Substitutions in a nanobody designed against staphylococcal GreA

GreA is a bacterial transcription elongation factor. The target is the Staphylococcus protein, or possibly one domain of it, and the binder is a 115-residue nanobody.

Target sequence: MTIIKYNLVKQLHLLKLPGDEEESYQIVGSAEADAFKGKISNESPMAKSLIGKKLEDEVRVPLPNGGEINVKIVNIK

Starting nanobody: QVQLQESGGGLVQAGGSLRLSCAVSGITSGLGRMYWYRQAPGKQRELVAIISILVPNAYADSAKGRFTISRDNTKNTVYLQMDNLKPEDTAVYYCNAHRRGVDYWGQGTQVTVSS

The two are predicted to dock like this:
């Protein structure tokens, strides 16, 4: 069983709920963060919501513009 | 079938502005992560801007401070506002969607910036 940890996962695939849009990210340390390459800081609010979760979990995550949505963890590579 | 159609390109003098549009059809939910690329003559296609649902928008260094990506989910349309245009911005601009492992591309819109 794979649990999301910031230094063990190459790509994390999230399905926005409701709907069928997927976005993929790598959770990295803040010095390695690079939004253009899909690398989000492990200290970001979204990453904090995801660390410790596992495949198929539905997680409420914060949005950049405020508010929250639900995502489903559909792949952890 | 997902289809992308760019518009809004044209000829503009340096220092001017253009707004590109990318109309997306064939989707059953809202827009996901969307991209603008450009390709100048004799160069490789390069990523210019990213709009995402879950993280802030991102820009290439050449675009930061001058270009703004945005979306209108009620029209399933993505925009690229390009201000303070320079001759080096001359390129064909493409929108791109990556959904469920498949890349979708529009046919592109030509932007020409005269000095």
């Amino acid at each position: 069983m794979t649990i999301i940890k910031y230094n063990l996962v190459k790509q994390l695939h999230l399905l926005k709920l409701p709907g069928d849009e997927e976005e993929s990210y790598q959770i990295v340390g803040s010095a390695e963060a690079d939004a253009f390459k899909g690398k989000i800081s492990n200290e970001s609010p979204m990453a904090k919501s995801l660390i410790g979760k596992k495949l198929e979990d539905e997680v409420r995550v914060p949005l950049p513009n405020g508010g929250e949505i639900n995502v489903k963890i559909v792949n952890i590579k | 079938q997902v289809q992308l159609q760019e518009s809004g390109g044209g000829l503009v003098q340096a220092g001017g502005s253009l707004r590109l549009s990318c109309a997306v059809s064939g989707i059953t939910s809202g827009l996901g992560r969307m991209y603008w690329y450009r390709q100048a003559p004799g160069k490789q296609r390069e990523l210019v801007a990213i709009i995402s649902i879950l993280v802030p928008n991102a820009y290439a260094d050449s675009a930061k401070g001058r270009f703004t990506i945005s979306r209108d989910n009620t029209k399933n349309t993505v925009y690229l506002q390009m201000d303070n245009l320079k001759p080096e911005d001359t390129a064909v601009y493409y929108c791109n969607a990556h959904r469920r492992g498949v890349d979708y591309w529009g046919q592109g819109t030509q932007v020409t910036v005269s000095s």

The site on the target comprises an acidic stretch from D20 to E23, the adjoining strand residues S24 and Y25, a largely hydrophobic group around L14, M46, I69 and V71, and loops bearing A35, F36 and P64. Numbering is sequential along each chain and follows no antibody scheme. All structures and binding outcomes described here are computed, and none has been measured. Each round makes substitutions in the baseline, the best nanobody so far, and is compared with it.

1. The first round is L31F+A58V. In CDR1, L31 grazes target E21, while A58 in CDR2 rests against target A35 and F36. The pair is expected to enhance affinity and becomes the baseline. Both positions keep their partners, although binder R33 loses a hydrogen bond to the target S24 backbone. Valine may fill the space beside F36 more fully, but its contribution is not isolated.

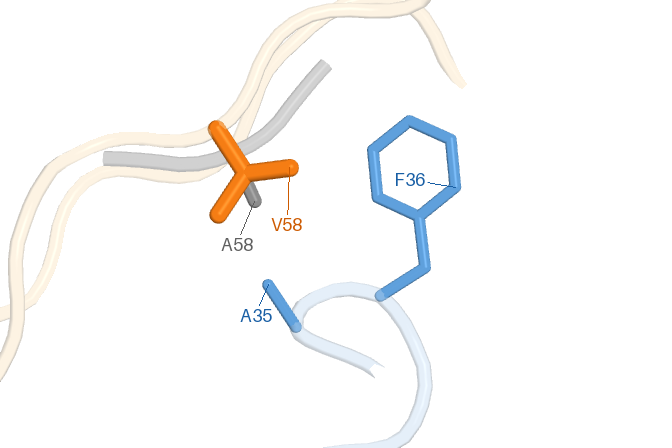
A58V beside target A35 and F36, with the old side chain gray, the new one orange and target residues blue. Throughout, dashed lines are the polar contacts of just the one model drawn; the text counts only contacts that most of the models share.

2. R33Q replaces a CDR1 arginine lying against target E23 and Y25. Computed binding goes up, and the substitution is kept. Q33 still contacts E23 and hydrogen-bonds to Y25 and the S24 backbone, while the backbone of binder R100 gains a bond to target E22. The shorter amide probably suits the strand's hydrogen-bonding groups better than arginine does.

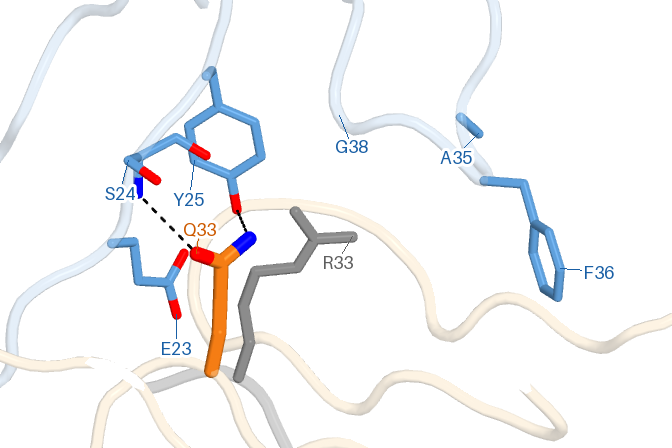
R33Q with target E23, S24 and Y25.

3. F31L+I53D alters F31, at the margin of target E21, and CDR2 residue I53, which packs against target K16 and E21 and bonds to E23 through its backbone. The variant is predicted to bind far worse, and no reliable complex emerges. Since the starting design accommodates L31, suspicion falls on the aspartate, which would bring negative charge close to two glutamates.

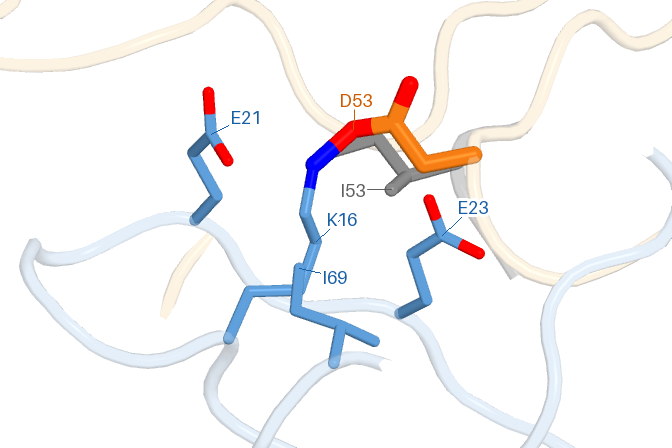
I53D among target K16, E21, E23 and I69.

4. I50V+R99N shortens a CDR2 residue resting on target F36 and replaces a CDR3 arginine that forms a salt bridge with target D20. Computed binding goes down. V50 hardly reaches F36, and N99 only brushes D20 and E22. Either the thinner packing or the missing charge pair could be responsible.

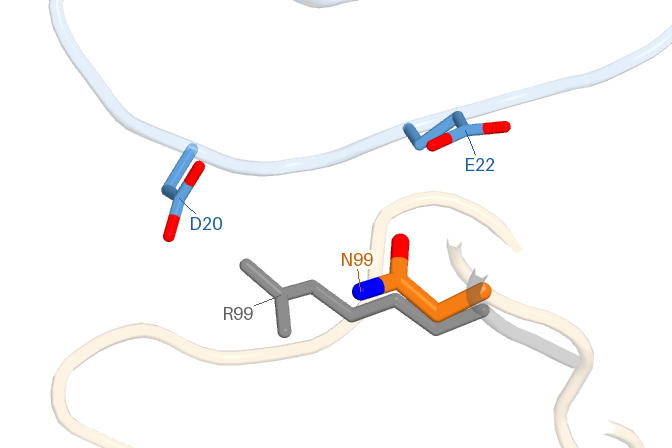
R99N near target D20 and E22.

5. In S29R+L54I, the CDR1 serine is hydrogen-bonded to target D20. The CDR2 leucine sits among target L14, E23, Y25, M46 and V71, its backbone bonded to E23. The pair is expected to reduce affinity. R29 lies against target G19 and E21 without the D20 bond, and binder R100 loses its salt bridge to D20. I54 gains target I69 but gives up L14 and V71, suggesting that earlier branching fits this pocket less well, though both substitutions may contribute.

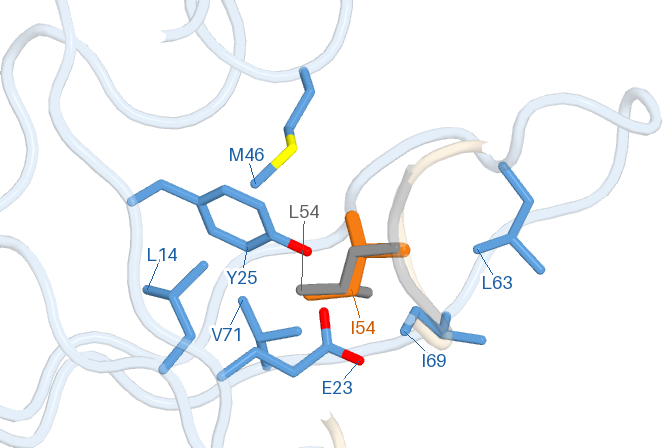
L54I with target L14, Y25, M46, I69 and V71.

6. R99N now appears alone, again at the arginine paired with target D20. The nanobody is predicted to bind worse. N99 makes only a glancing contact with target E22, and binder R100 loses its backbone bond to that residue. A short, neutral amide apparently cannot replace the salt bridge, which could account for round 4 without any penalty from I50V.

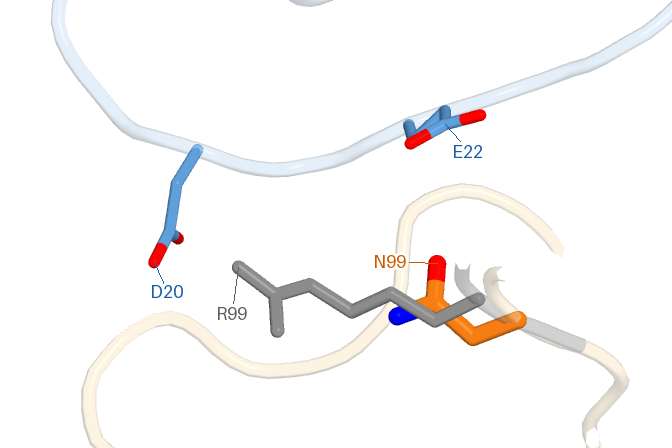
R99N alongside target D20 and E22.

7. L54Y puts an aromatic ring in place of the leucine enclosed by target L14, E23, Y25, M46 and V71. Computed binding goes down sharply. Y54 keeps these neighbours, adds I69 and bonds to the target K16 backbone, while binder I53 gains contact with E23. However, three polar links to the target disappear: the position 54 backbone to E23, Q33 to Y25, and R100 to D20. The ring probably fits only by displacing the surrounding loops.

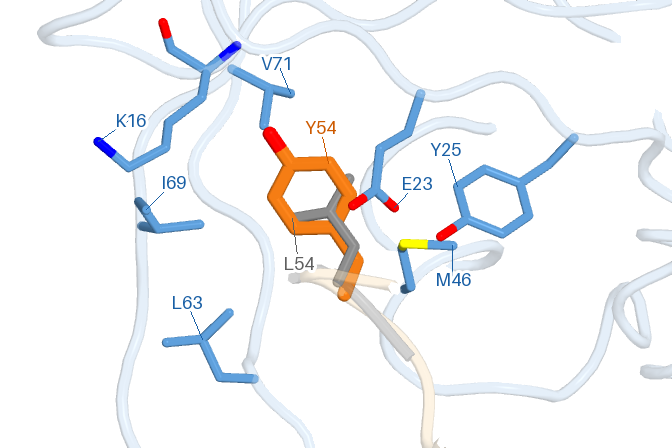
L54Y with target K16, E23, Y25, M46, I69 and V71.

8. Y59F removes the hydroxyl from a CDR2 tyrosine that scarcely meets target F36. Predicted affinity is essentially unchanged, and the baseline stands. F59 is equally peripheral, so the hydroxyl seems to contribute little.

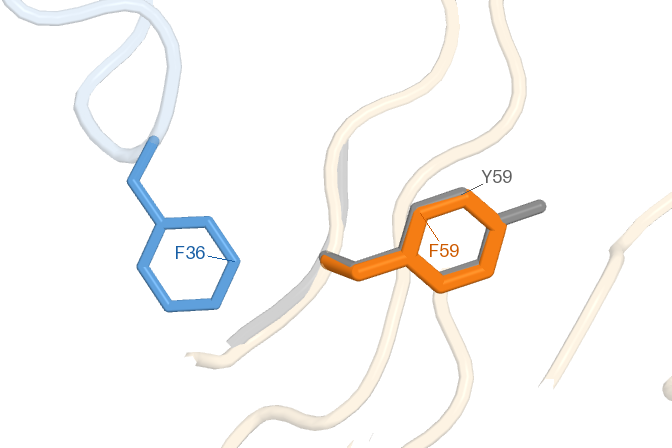
Y59F near target F36.

9. G32R+P56F enlarges a CDR1 glycine that skirts target E21, E22 and E23, and a CDR2 proline set against target P64. This is expected to reduce affinity greatly, and the model finds no dependable binding arrangement. Arginine may lack room despite the nearby acids, or the loss of proline may loosen CDR2. The round cannot distinguish these explanations.

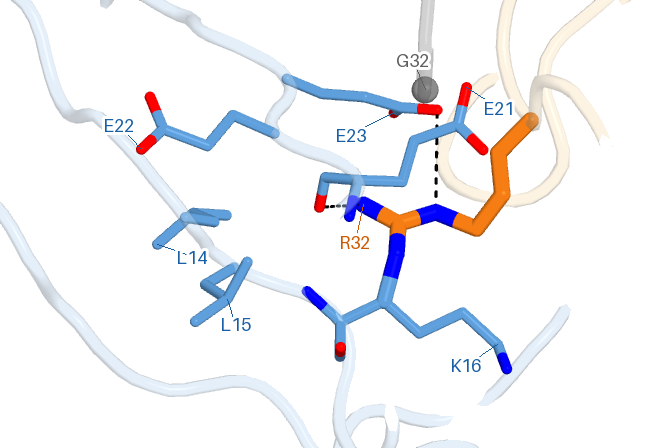
G32R near target K16, E21, E22 and E23.

10. Q33Y+R100V changes two polar anchors. Q33 contacts target E23 and bonds to S24 and Y25, while R100 in CDR3 pairs with target D20 and bonds to E22 through its backbone. The variant is predicted to bind much worse, with no trustworthy placement on the target. Tyrosine may crowd the strand, and valine cannot form a salt bridge, but their separate costs are unknown.

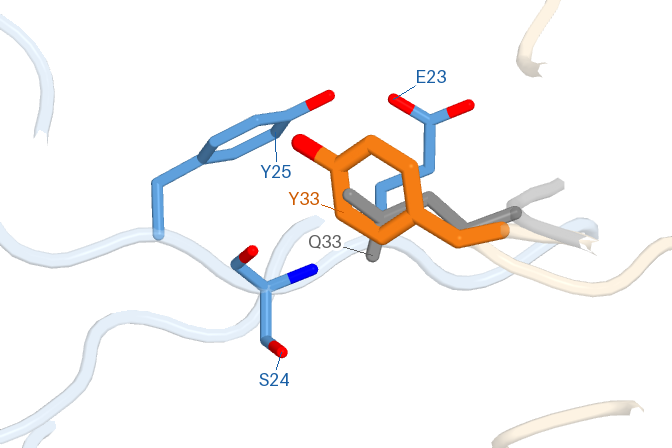
Q33Y laid onto the earlier design's pose, with target E23, S24 and Y25.

11. L54P returns to the leucine that fills the target's hydrophobic pocket and bonds to target E23 through its backbone. Computed binding goes down steeply, and the complex cannot be modelled with confidence. Proline lacks a backbone NH, restricts the loop and has little reach, so it plausibly compromises both roles of leucine.

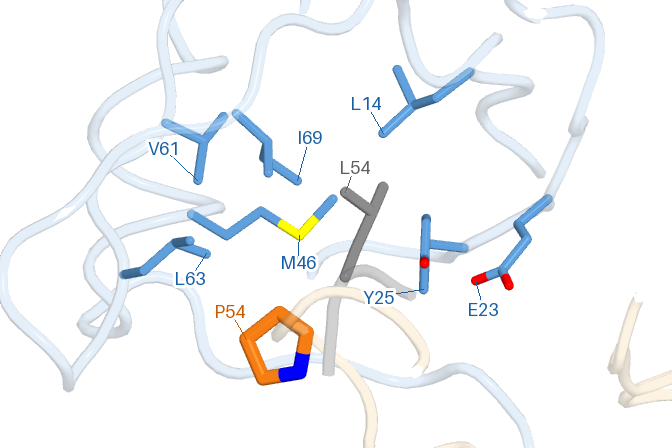
L54P with target L14, E23, Y25 and M46.

12. G32S+S52A involves two lightly engaged residues, G32 beside target E21 to E23 and CDR2 residue S52 beside target E23 and Y25. The pair is expected to reduce affinity. S32 packs against E21 and E23 and bonds to E23 and the E22 backbone, while A52 remains marginal. Meanwhile, binder Q33 loses its bond to Y25 and binder I53 its contact with E21. The new bonds may come at the expense of the neighbouring fit.

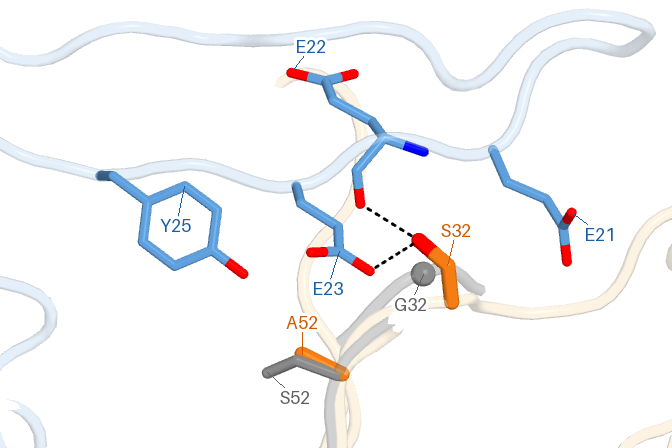
G32S and S52A with target E21, E22, E23 and Y25.

13. Q33H+V55T changes two neighbours of target Y25. Q33 bonds to it and to the S24 backbone and touches E23, while V55 in CDR2 packs against its ring. The variant is predicted to bind better and becomes the baseline. H33 keeps the S24 bond and packs against E23 and Y25, and T55 both packs against and bonds to Y25. Binder R100 loses its backbone bond to target E22. The two new residues seem complementary, as threonine adds a hydroxyl to a valine-like shape, but neither is tested alone.

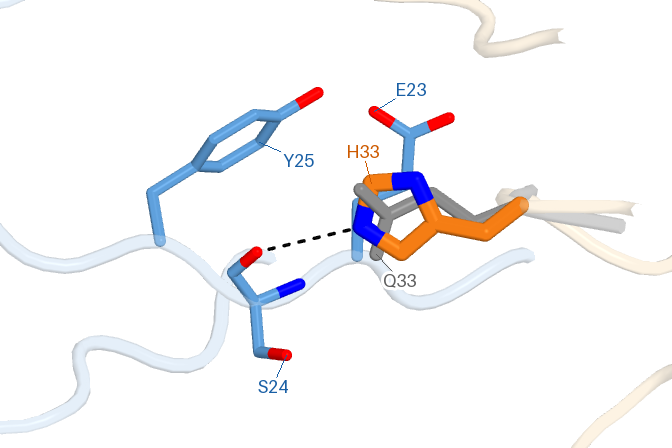
Q33H with target E23, S24 and Y25.

14. L54T+R99Q replaces the leucine in the target pocket and the arginine paired with target D20. Computed binding goes down. T54 bonds to target E23 and Y25 and touches M46 and I69, but loses L14 and V71. Q99 leaves D20 for the target E22 backbone, while binder R100 gains contact with E22 and a bond to the D20 backbone. These additions apparently do not repay the lost hydrophobic packing and salt bridge.

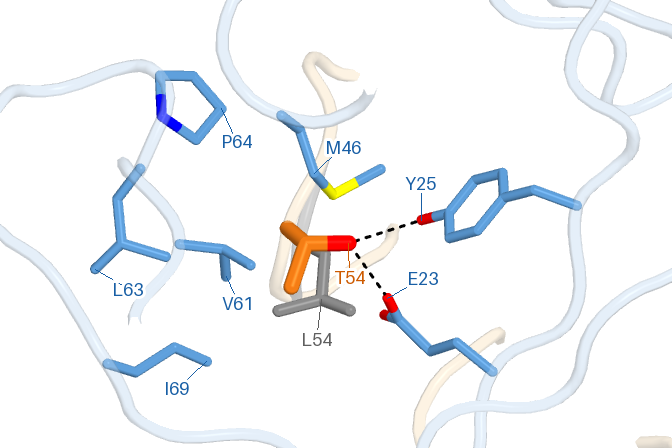
L54T with target E23, Y25, M46 and I69.

15. G30E+S52T enlarges G30 in CDR1, at the edge of target E21, and S52, which lightly touches target E23 and Y25. The pair is expected to reduce affinity severely, leaving no credible bound structure. Glutamate could be repelled by the acidic loop, or threonine could crowd CDR2. The sparse original contacts do not settle the matter.

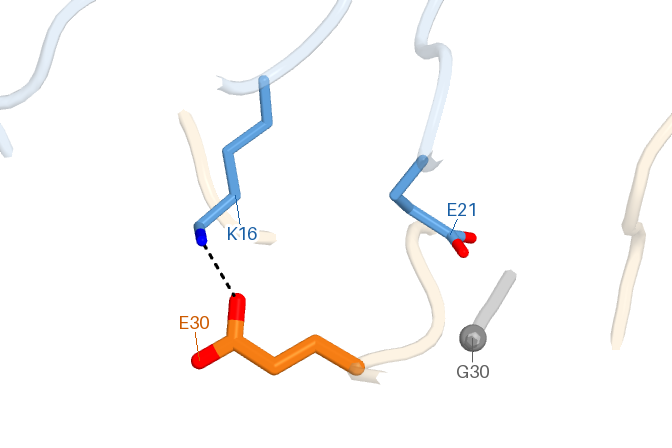
G30E near target K16 and E21.

16. R99Y+R100Y exchanges both CDR3 arginines. R99 pairs with target D20, whereas R100 now only skims D20 and E22. The nanobody is predicted to bind far worse. Both tyrosines lie against target E22, Y100 also bonds to it and reaches target H13, and binder I53 gains contact with E23. Losing two positive charges beside an acidic surface probably outweighs this added packing.

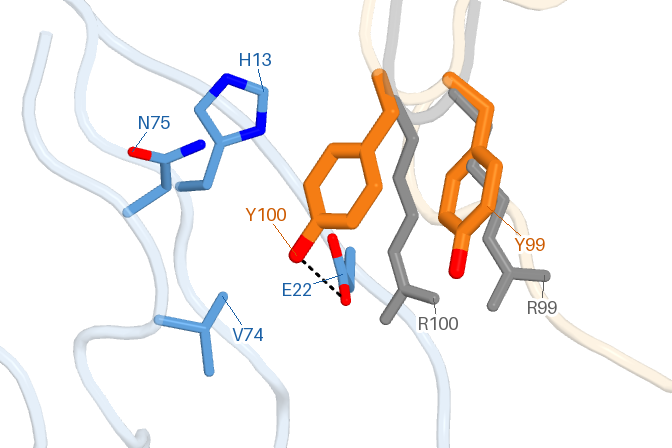
R99Y and R100Y with target H13 and E22, the old binder laid onto the new pose.

17. V58P replaces the valine resting against target A35 and F36. Computed binding goes down substantially. P58 retains both contacts, but binder T55 loses its bond to target Y25. Local packing does not explain so large an effect, and proline may instead distort the CDR2 backbone.

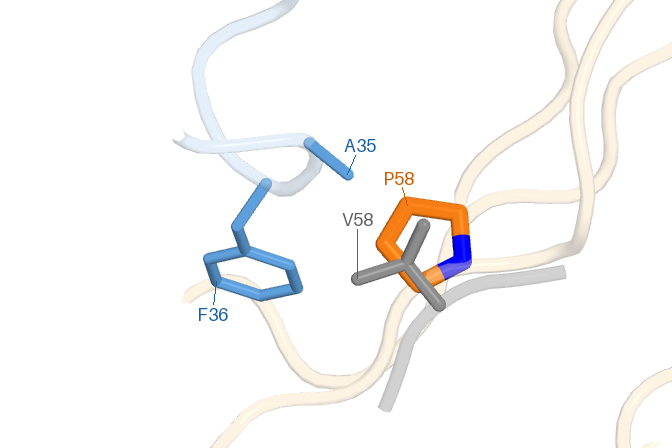
V58P beside target A35 and F36.

The best design overall is the baseline from round 13, carrying L31F+R33H+V55T+A58V. It is predicted to bind far better than the starting nanobody, and its interface is modelled with confidence.

Final nanobody: QVQLQESGGGLVQAGGSLRLSCAVSGITSGFGHMYWYRQAPGKQRELVAIISILTPNVYADSAKGRFTISRDNTKNTVYLQMDNLKPEDTAVYYCNAHRRGVDYWGQGTQVTVSS

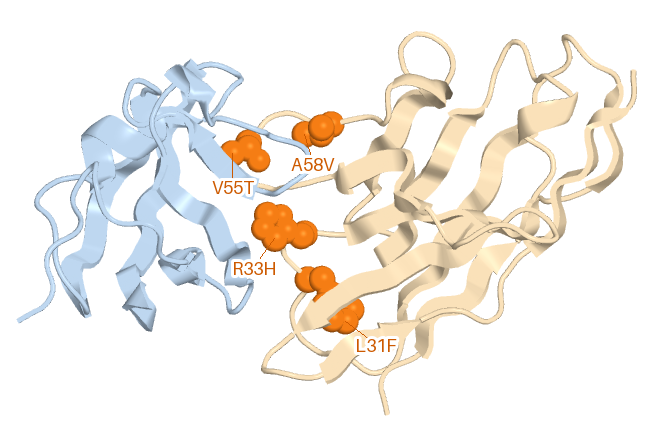
The final complex, with the target pale blue, the binder pale orange and side chains that differ from the start as orange spheres.

The predictions favor a hydrophobic core in CDR2. Leucine at binder position 54 suits the pocket of target L14, Y25, M46 and V71 better than any alternative tried, and its backbone joins that of I53 in bonding to target E23. Binder L47, I50, V58 and A60 cover target F36, while P56 rests on target P64. Along target S24 and Y25, the model prefers a moderately sized hydrogen-bonding residue at position 33, either glutamine or histidine paired with T55. At target D20, it favors arginine at position 99, with S29 supplying a further hydrogen bond.

The same predictions argue against proline at 54 or 58, an aromatic ring at 54, and removal of the charge at 99. With less certainty, because the substitutions come in pairs, they discourage acidic residues at 30 and 53, side chains at 32, and changes to S52. Throughout, new contacts tend to bring no predicted benefit when they displace those that already hold the loops against the target.